Engineer: The target is a four helix bundle protein from a Gemmatimonadaceae bacterium: MADFRKLLVWQRAHEFNIRVSRVATGIRGAQYMSLRSQMARAAASIPANLVEGRRQKTDRQFATYVRISVNSSSELEYHLLTARDLGALSTREFDSLVAELEEIRRMLAGLLRTLESTAHYLAPKLEAGS

The starting antibody Fv, numbered sequentially along each chain, is: VH: QVQLQQSGAELVRPGTSVKISCKASGYTFSDYFLGWVKQRPGHGLEWIGDILALVGLINYNEKFKGKATLTADTSSSTAYMQLSSLTSEDSAVYFCATVTYGGQYWGQGTTLTVSS VL: DIQMTQSSSSFSVSLGDRTTITCKASEDLDGYLAWFQQKPGNAPRLLISGASTLQTGVPSRFSGSGSGKDYTLSITSLQTEDVATYYCQQLNSGSRTFGGGTKLEIK

Predicted complex (target, then binder):
């Protein structure tokens, strides 16, 4: 059994990725092809980088992948906003998706802070990440 | 005020399992790693593993994979360590510990005696 | 796992003297190293984090240094309350391995 499956943040990010993929599929029209692709890619990047990061041998290495997940969460929010403002996504669905994304981002930020700071022991060495 | 309160001493037979608890108070339990340390007389300290409940991250010392199982219950702010297939080598004092913004905090230790 | 070696299990020093305790890692720690003090019957106490960062409430006679694989805890002007066992711990990986400990005694 793969260890990443026990991560609560991965479980939520994976479920969210599936939800966003379904939402993207529901956006019809050739004019939205790039938007759908970018939404799906950014959403999948979040849990995928947690999977890769969990396999790393050091907290510092794991943190580099968690940072990619954090960055992808911001990119996804932009695509969701674009979809709403183009009329491809309702305000109600947008609000629901962003609320879940914000919870996932909070968990990612907490994980990243803890991994990078090693607040237990090594604060001066990790000042660049604070 | 941060406190870590561990369950009491255990006297158990070889081949059984035991579950030691560490109840936290005075800080946001899920936001910080909670670690476990073994101390046998003459063997110093051994890090067993830790858990970050916020994200469900659990790390183990390879020596303790299969021996120790770490869990946490965020609703009660309690971390647990289960030790399985006990032998006399598992007889030790076990500590839980955490580091928060306020400093480092340790439980009082739980003495485990595995006796035939 | 990263292996941590403290070469001396114990040694004796005189009050007021300078003492050093060494710790060697099997892999580069990049400064992710902590030092602990433990007196009999008590939990360990964190003294130094980040190889050299003194923790609040720890006397200034304690200091840490080192880089790469080699780290040192120094105690200047040894006091009676410094009689304890000292452990290093690596924090550069998830295994967070302790050294075997060095017991400090007064001559």
């Amino acid at each position: 059994m793969a260890d990443f499956r026990k991560l609560l943040v991965w479980q939520r990010a994976h479920e969210f990725n599936i939800r966003v993929s379904r939402v993207a599929t529901g956006i019809r029209g050739a004019q939205y092809m790039s938007l759908r692709s970018q939404m799906a890619r950014a959403a999948a990047s979040i849990p995928a980088n947690l999977v890769e990061g969990r396999r790393q041998k050091t907290d510092r290495q794991f943190a580099t992948y968690v940072r990619i997940s954090v960055n992808s969460s911001s990119e996804l929010e932009y695509h969701l906003l674009t979809a709403r403002d183009l009329g491809a996504l309702s305000t109600r669905e947008f609000d629901s998706l962003v609320a879940e994304l914000e919870e996932i981002r909070r968990m990612l930020a907490g994980l990243l802070r803890t991994l990078e700071s090693t607040a237990h022991y090594l604060a001066p060495k990790l000042e660049a990440g604070s | 005020q941060v406190q870590l309160q561990q369950s009491g001493a255990e006297l158990v037979r070889p081949g059984t399992s035991v579950k030691i608890s560490c109840k936290a108070s005075g800080y946001t339990f899920s936001d910080y790693f909670l670690g476990w340390v073994k101390q046998r007389p003459g063997h110093g300290l051994e890090w067993i593993g830790d858990i970050l409940a916020l994200v469900g991250l659990i790390n183990y010392n390879e020596k303790f994979k299969g021996k120790a199982t770490l869990t946490a219950d965020t609703s009660s702010s309690t971390a647990y360590m289960q030790l399985s297939s006990l032998t006399s080598e598992d007889s030790a004092v076990y500590f839980c510990a955490t580091v928060t913004y306020g400093g480092q905090y340790w439980g009082q230790g739980t003495t485990l005696t595995v006796s035939s | 796992d990263i292996q941590m070696t403290q070469s001396s299990s114990s040694f004796s020093v005189s009050l007021g003297d300078r003492t050093t305790i060494t710790c060697k890692a099997s892999e580069d720690l990049d400064g992710y190293l902590a030092w602990f003090q433990q007196k009999p019957g008590n939990a360990p106490r964190l003294l130094i984090s980040g190889a050299s960062t003194l923790q609040t409430g720890v006397p200034s006679r304690f200091s840490g240094s080192g880089s790469g694989k080699d780290y040192t805890l120094s105690i200047t002007s040894l006091q009676t309350e410094d009689v304890a066992t000292y452990y290093c711990q690596q924090l550069n990986s998830g295994s967070r391995t302790f050294g075997g400990g060095t017991k400090l005694e007064i001559k």

Analyst: Every structure and binding outcome here comes from computation rather than experimental measurement.

Engineer: The first trial is L:D30E + L:T53N, in the light chain. L:Asp30 forms a salt bridge with target Arg60, and L:Thr53 rests against target Pro124. What is the predicted effect on complex formation?

Analyst: It is predicted to be essentially unaffected, so the starting design remains the current lead. L:Glu30 keeps the salt bridge, while L:Asn53 hydrogen-bonds to the backbone of target Ala123 and touches Lys125. Trading one small contact for others probably evens out.

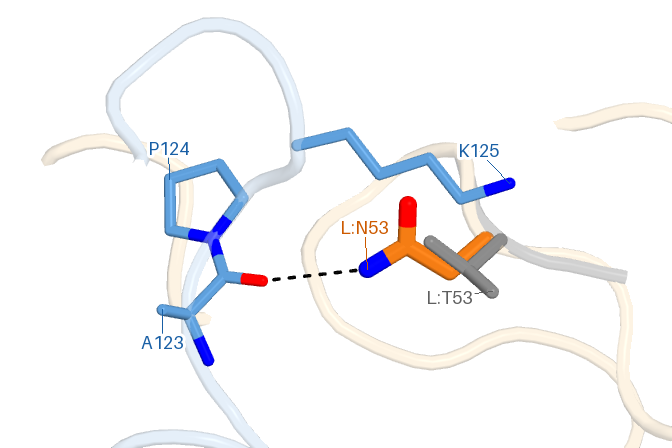
L:T53N near target Ala123, Pro124 and Lys125, with the old binder overlaid on the new pose, the old side chain gray, the new one orange and target residues blue. Only one of the repeated predictions is pictured each time, with dashes for its possible hydrogen bonds; a bond that most other predictions lack is treated as absent in the text.

Engineer: What would you expect from H:G56P + H:Y101V, in the heavy chain? H:Gly56 grazes target Lys6, Leu7 and Leu8, and H:Tyr101 has no lasting contact.

Analyst: Expect much weaker binding, with no reliable model of the complex. Proline may restrict a CDR-H2 backbone that needs glycine's freedom, although either substitution could be responsible.

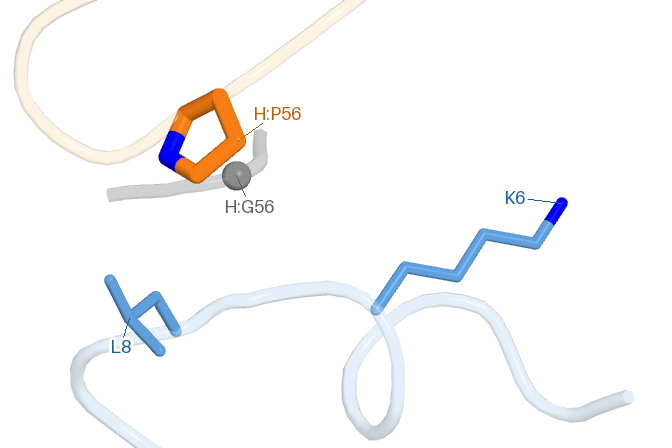
H:G56P beside target Lys6 and Leu8.

Engineer: Describe the change in predicted affinity from H:V55I + L:G50F. H:Val55 shares a backbone hydrogen bond with target Leu8 and nestles against Val9, Met107 and Leu111. L:Gly50 only brushes target Leu122.

Analyst: Predicted affinity falls sharply, and no convincing bound arrangement emerges. Both substitutions add bulk near the target, so crowding at either site is plausible.

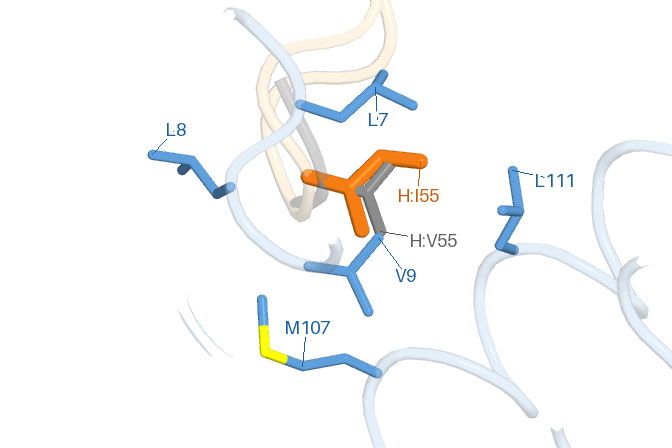
H:V55I among target Leu7, Leu8, Val9, Met107 and Leu111.

Engineer: How would H:L52K + L:A34L affect complex formation? H:Leu52 lies against target Thr114, while L:Ala34 makes no consistent contact.

Analyst: Complex formation is predicted to be disfavoured. H:Lys52 still meets target Thr114, L:Leu34 reaches target Leu122 and H:Tyr101 picks up target Ser117, but H:Val55 loses target Met107. A charge beside the target's hydrophobic patch may be costly, though the larger L:Leu34 could also contribute.

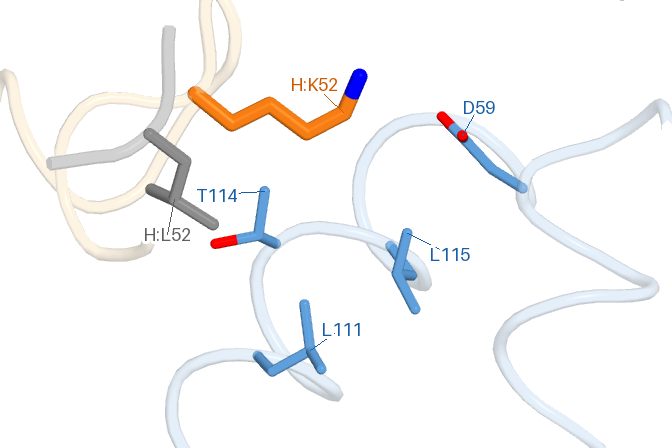
H:L52K with target Asp59, Leu111, Thr114 and Leu115.

Engineer: L:Tyr32 hydrogen-bonds to target Arg60 and leans on both it and Leu122. What should I expect from L:Y32W?

Analyst: Expect roughly unchanged binding. Tryptophan spreads across target Arg60, Ala119, Leu122, Ala123 and Pro124 but gives up the hydrogen bond. The wider coverage may simply offset that loss.

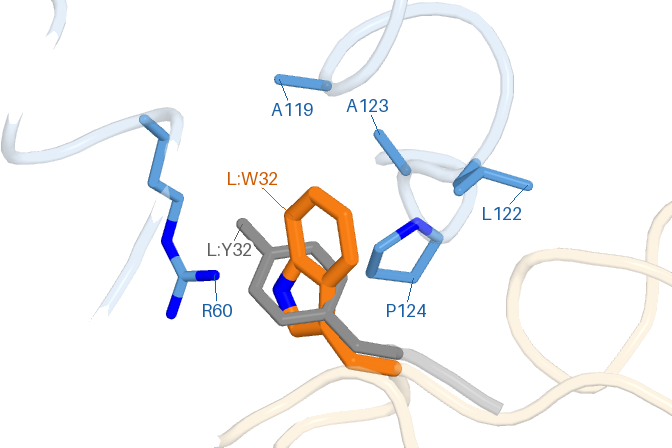
L:Y32W near target Arg60, Ala119 and Leu122 to Pro124, with the old binder overlaid on the new pose.

Engineer: What happens to predicted affinity with H:D31E + H:G56K? H:Asp31 skims target Arg113 and Thr114, as H:Gly56 does target Lys6 to Leu8.

Analyst: Predicted affinity holds steady. H:Glu31 gains a salt bridge with target Arg113 and a backbone hydrogen bond to Thr114, and H:Lys56 lies along target Leu8. The new polar contacts may only repay the cost of shedding water. Position 56 evidently does not require glycine.

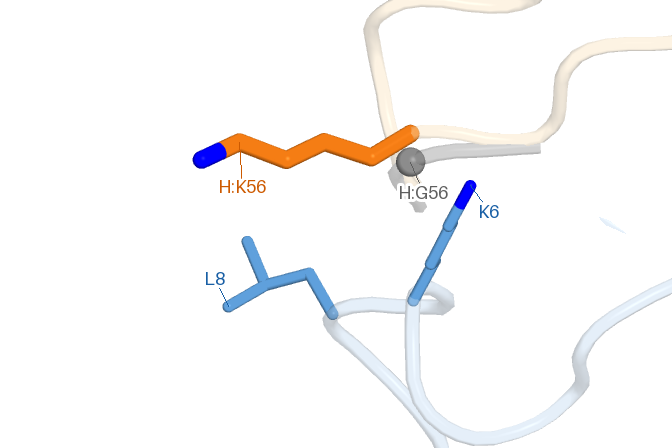
H:G56K next to target Lys6 and Leu8.

Engineer: Predict the effect of H:V55I + L:D30V on complex formation. H:Val55 bonds to the backbone of target Leu8 amid Val9, Met107 and Leu111, and L:Asp30 pairs with target Arg60.

Analyst: Complex formation is predicted to be strongly disfavoured, leaving no trustworthy structure. Valine cannot keep the salt bridge. H:V55I has now appeared in two large predicted losses, which casts suspicion on it, but it had a partner each time.

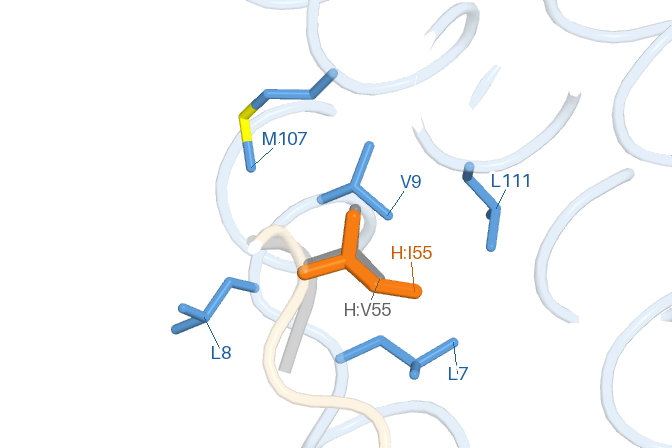
H:V55I facing target Leu7 to Val9, Met107 and Leu111.

Engineer: Neither H:Tyr101 nor L:Ala34 touches the target consistently. What would you expect from H:Y101E + L:A34D?

Analyst: Expect about the same binding. H:Glu101 forms a salt bridge with target Arg113, and L:Asp34 just reaches target Ala119. Again, pairing with Arg113 brings no evident benefit, perhaps because water competes for it.

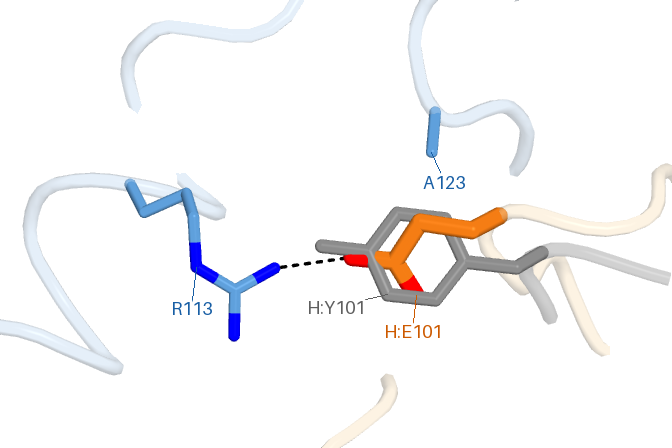
H:Y101E with target Arg113 and Ala123.

Engineer: How does predicted affinity respond to H:D31K + H:L57W? H:Asp31 lightly touches target Arg113 and Thr114, and H:Leu57 fits against target Leu7, Arg54 and Phe62.

Analyst: Predicted affinity falls steeply, and the binder has no dependable placement. Tryptophan may be too large for the leucine's niche, and lysine may repel target Arg113. This trial cannot separate the two.

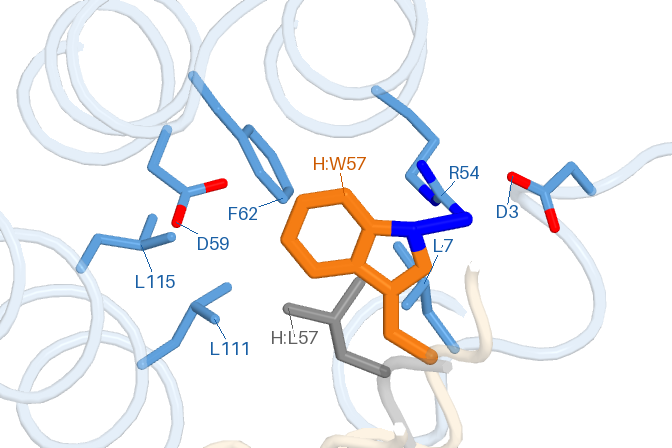
H:L57W surrounded by target residues including Leu7, Arg54 and Phe62.

Engineer: What does H:D31E + H:V55D do to complex formation? H:Asp31 sits at the edge of target Arg113 and Thr114, while H:Val55 engages target Leu8, Val9, Met107 and Leu111.

Analyst: The pair is predicted to leave it about the same. H:Glu31 makes a backbone hydrogen bond to target Thr114. H:Asp55 keeps the backbone bond with target Leu8 and touches Leu7 and Val9, but leaves Met107 and Leu111. The L:Tyr32 hydrogen bond to target Arg60 and the L:Arg96 salt bridge with target Asp59 also disappear. The contacts do not readily explain this tolerance.

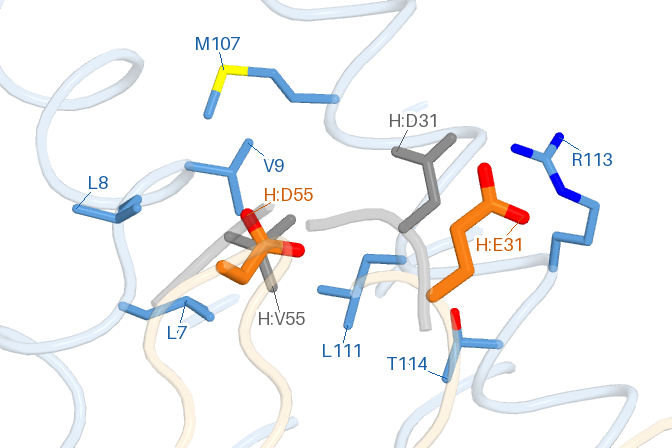
H:V55D and H:D31E with target Leu7 to Val9, Met107, Leu111, Arg113 and Thr114.

Engineer: And what would you expect from H:V55D alone, replacing that same valine?

Analyst: Expect little change in binding. Aspartate keeps the backbone pairing, touches target Leu7 to Val9, and adds hydrogen bonds to the backbone of Leu8 and Val9. These may compensate for losing the same two light-chain links and the contact between H:Leu57 and target Phe62. Backbone pairing may matter more here than a hydrophobic side chain.

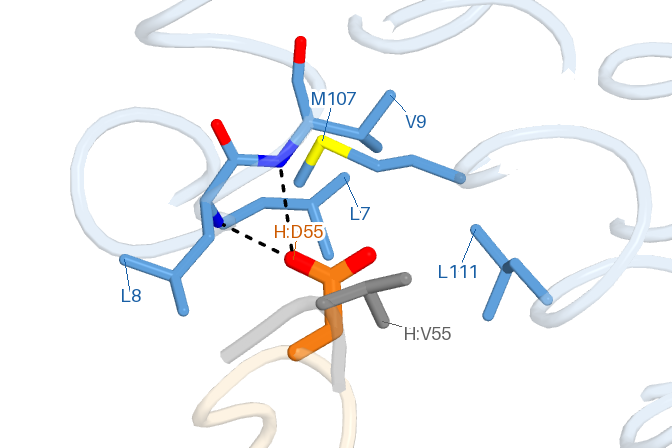
H:V55D beside target Leu7 to Val9, Met107 and Leu111.

Engineer: Describe the change in predicted affinity from L:D30E + L:G94I. L:Asp30 has its salt bridge with target Arg60, and L:Gly94 scarcely meets target Lys57.

Analyst: Predicted affinity rises, and this becomes the current lead. L:Glu30 keeps the salt bridge and L:Ile94 forms a backbone-to-backbone hydrogen bond with target Lys57, although L:Tyr32 loses its hydrogen bond to target Arg60. Replacing a flexible glycine may steady CDR-L3 for that pairing. L:D30E was earlier part of a neutral pair, which hints at L:G94I without isolating it.

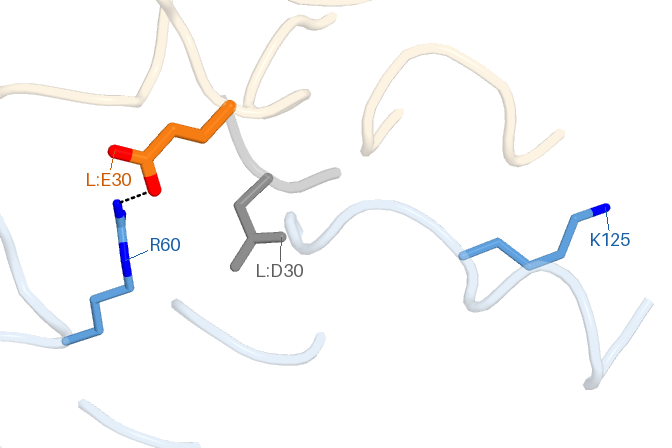
L:D30E with target Arg60 and Lys125.

Engineer: In this lead, the backbone of H:Ile58 hydrogen-bonds to target Arg54. Predict the effect of H:I58P on complex formation.

Analyst: It is predicted to be strongly disfavoured. The hydrogen bond survives and L:Ser49 gains contact with target Leu122, so the contacts do not explain the drop. Proline may strain the end of CDR-H2.

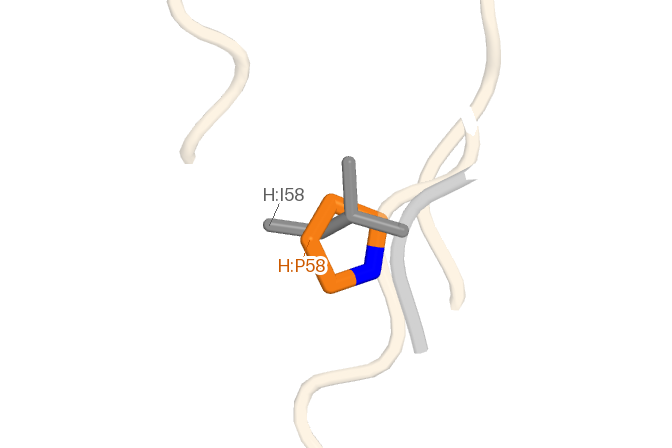
H:I58P, with no target residue close enough to be drawn.

Engineer: Framework residue L:Ser49 only grazes target Tyr121 in the current lead. What would you expect from L:S49L?

Analyst: Expect stronger binding, probably, and the substitution is carried forward. Leucine settles against target Tyr121, while L:Gln55 loses its hydrogen bond to that residue. A larger nonpolar side chain seems to suit the aromatic ring enough to outweigh the loss.

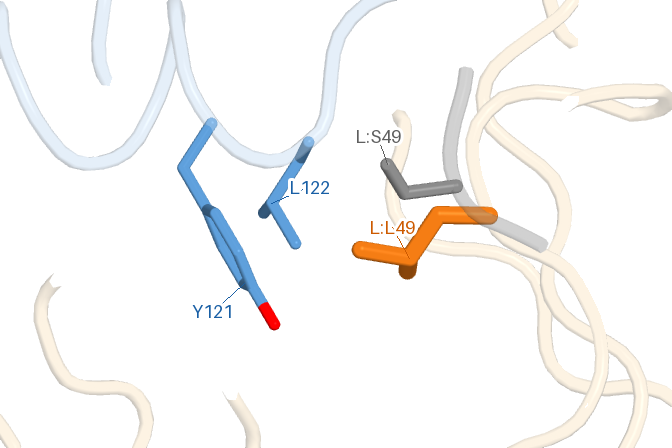
L:S49L next to target Tyr121 and Leu122.

Engineer: How does predicted affinity change with H:F33K + L:L91Y? H:Phe33 now rests on target Thr114 and Leu115, and L:Leu91 on target Leu122.

Analyst: Predicted affinity rises, so both join the current lead. The binder shifts, with H:Lys33 forming a salt bridge to target Asp59 while still touching Thr114, and L:Tyr91 meeting target Thr118. H:Leu52 gains target Leu111, and L:Ile94 closes against target Lys57 and Asp59. In exchange, H:Asp31 loses a backbone hydrogen bond to target Thr114, H:Val55 leaves target Leu7, and L:Tyr32 leaves target Ala123. Charge pairing and a closer fit may both help, but neither substitution can take sole credit.

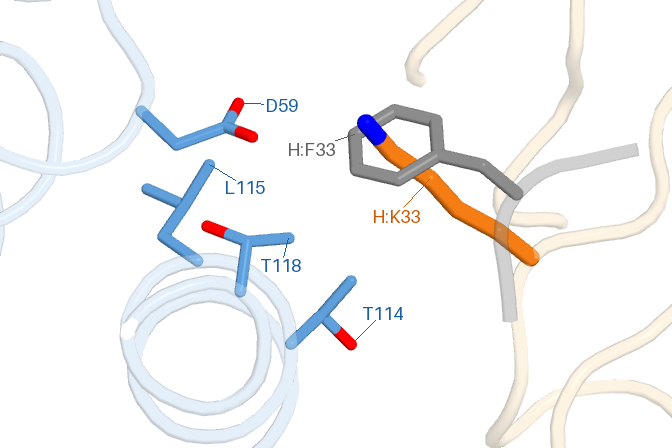
H:F33K among target Asp59, Thr114, Leu115 and Thr118.

Engineer: L:Ser52 has no persistent contact with the target. How would L:S52D affect complex formation?

Analyst: It is predicted to make little difference, and the current lead stands. Aspartate finds no stable partner either, so its charge is probably too distant to matter.

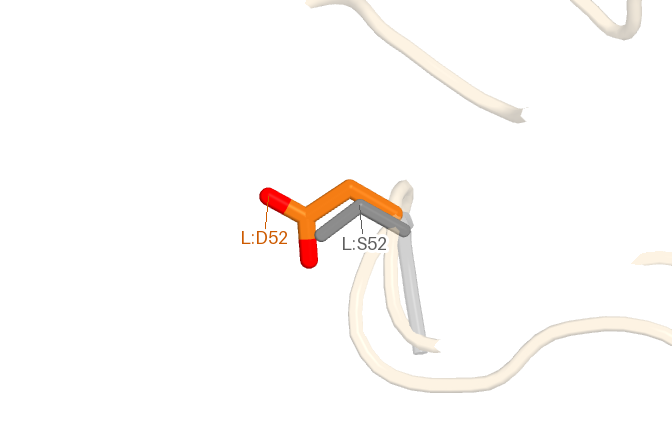
L:S52D, with the old binder overlaid on the new pose and no target residue near enough to draw.

Engineer: What would you expect from L:L49M + L:S93P? In the current lead, L:Leu49 only brushes target Tyr121, as L:Ser93 does target Lys57.

Analyst: Expect weaker binding, likely. L:Met49 lies against target Tyr121 and L:Pro93 skims target Lys57 and Thr58, but the binder shifts, and target Arg60 loses both its contact with L:Tyr32 and its hydrogen bond with L:Asn92. Proline may reshape CDR-L3, though methionine's part cannot be excluded.

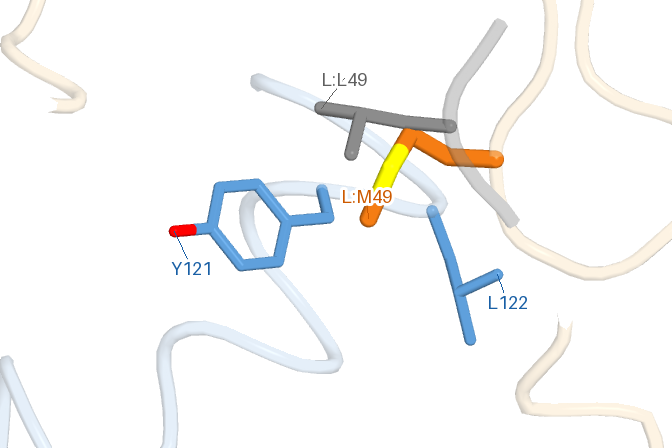
L:L49M beside target Tyr121 and Leu122.

Engineer: Which design comes out best overall?

Analyst: The one carrying H:F33K + L:D30E + L:S49L + L:L91Y + L:G94I. It is predicted to bind far better than the start, with a confidently modelled interface: VH: QVQLQQSGAELVRPGTSVKISCKASGYTFSDYKLGWVKQRPGHGLEWIGDILALVGLINYNEKFKGKATLTADTSSSTAYMQLSSLTSEDSAVYFCATVTYGGQYWGQGTTLTVSS VL: DIQMTQSSSSFSVSLGDRTTITCKASEDLEGYLAWFQQKPGNAPRLLILGASTLQTGVPSRFSGSGSGKDYTLSITSLQTEDVATYYCQQYNSISRTFGGGTKLEIK

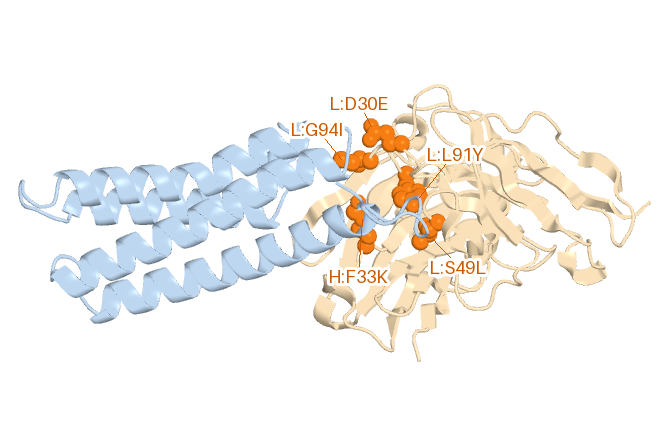
The whole final complex, with the target pale blue, the binder pale orange and side chains that differ from the start as orange spheres.

Engineer: So what does this target want from a binder?

Analyst: The predictions favour modestly sized aliphatic side chains in CDR-H2. H:Leu52, H:Leu54, H:Val55 and H:Leu57 cover the patch around target Leu7, Val9, Phe62, Met107, Gly110 and Leu111. H:Val55 also pairs with the target backbone at Leu8 and Val9, and aspartate is tolerated in its place. H:Ile58 and H:Asn59 hydrogen-bond to target Arg54.

Around target Lys57 to Arg60, they favour complementary charges and hydrogen bonds. Positive H:Lys33 and L:Arg96 meet target Asp59, while acidic L:Glu30, polar L:Asn92 and aromatic L:Tyr32 surround target Arg60. L:Ile94 pairs with the backbone of target Lys57, and L:Tyr91 covers target Thr118. Nonpolar L:Leu49 is the only gain traced to a single substitution, although its contact with target Tyr121 is faint in the final model.

The predictions argue against proline at H:Ile58. With less certainty, because these came in pairs, they also discourage proline at H:Gly56 or L:Ser93, extra bulk at H:Val55 or H:Leu57, and lysine at H:Leu52. Added salt bridges to target Arg113 show no predicted benefit.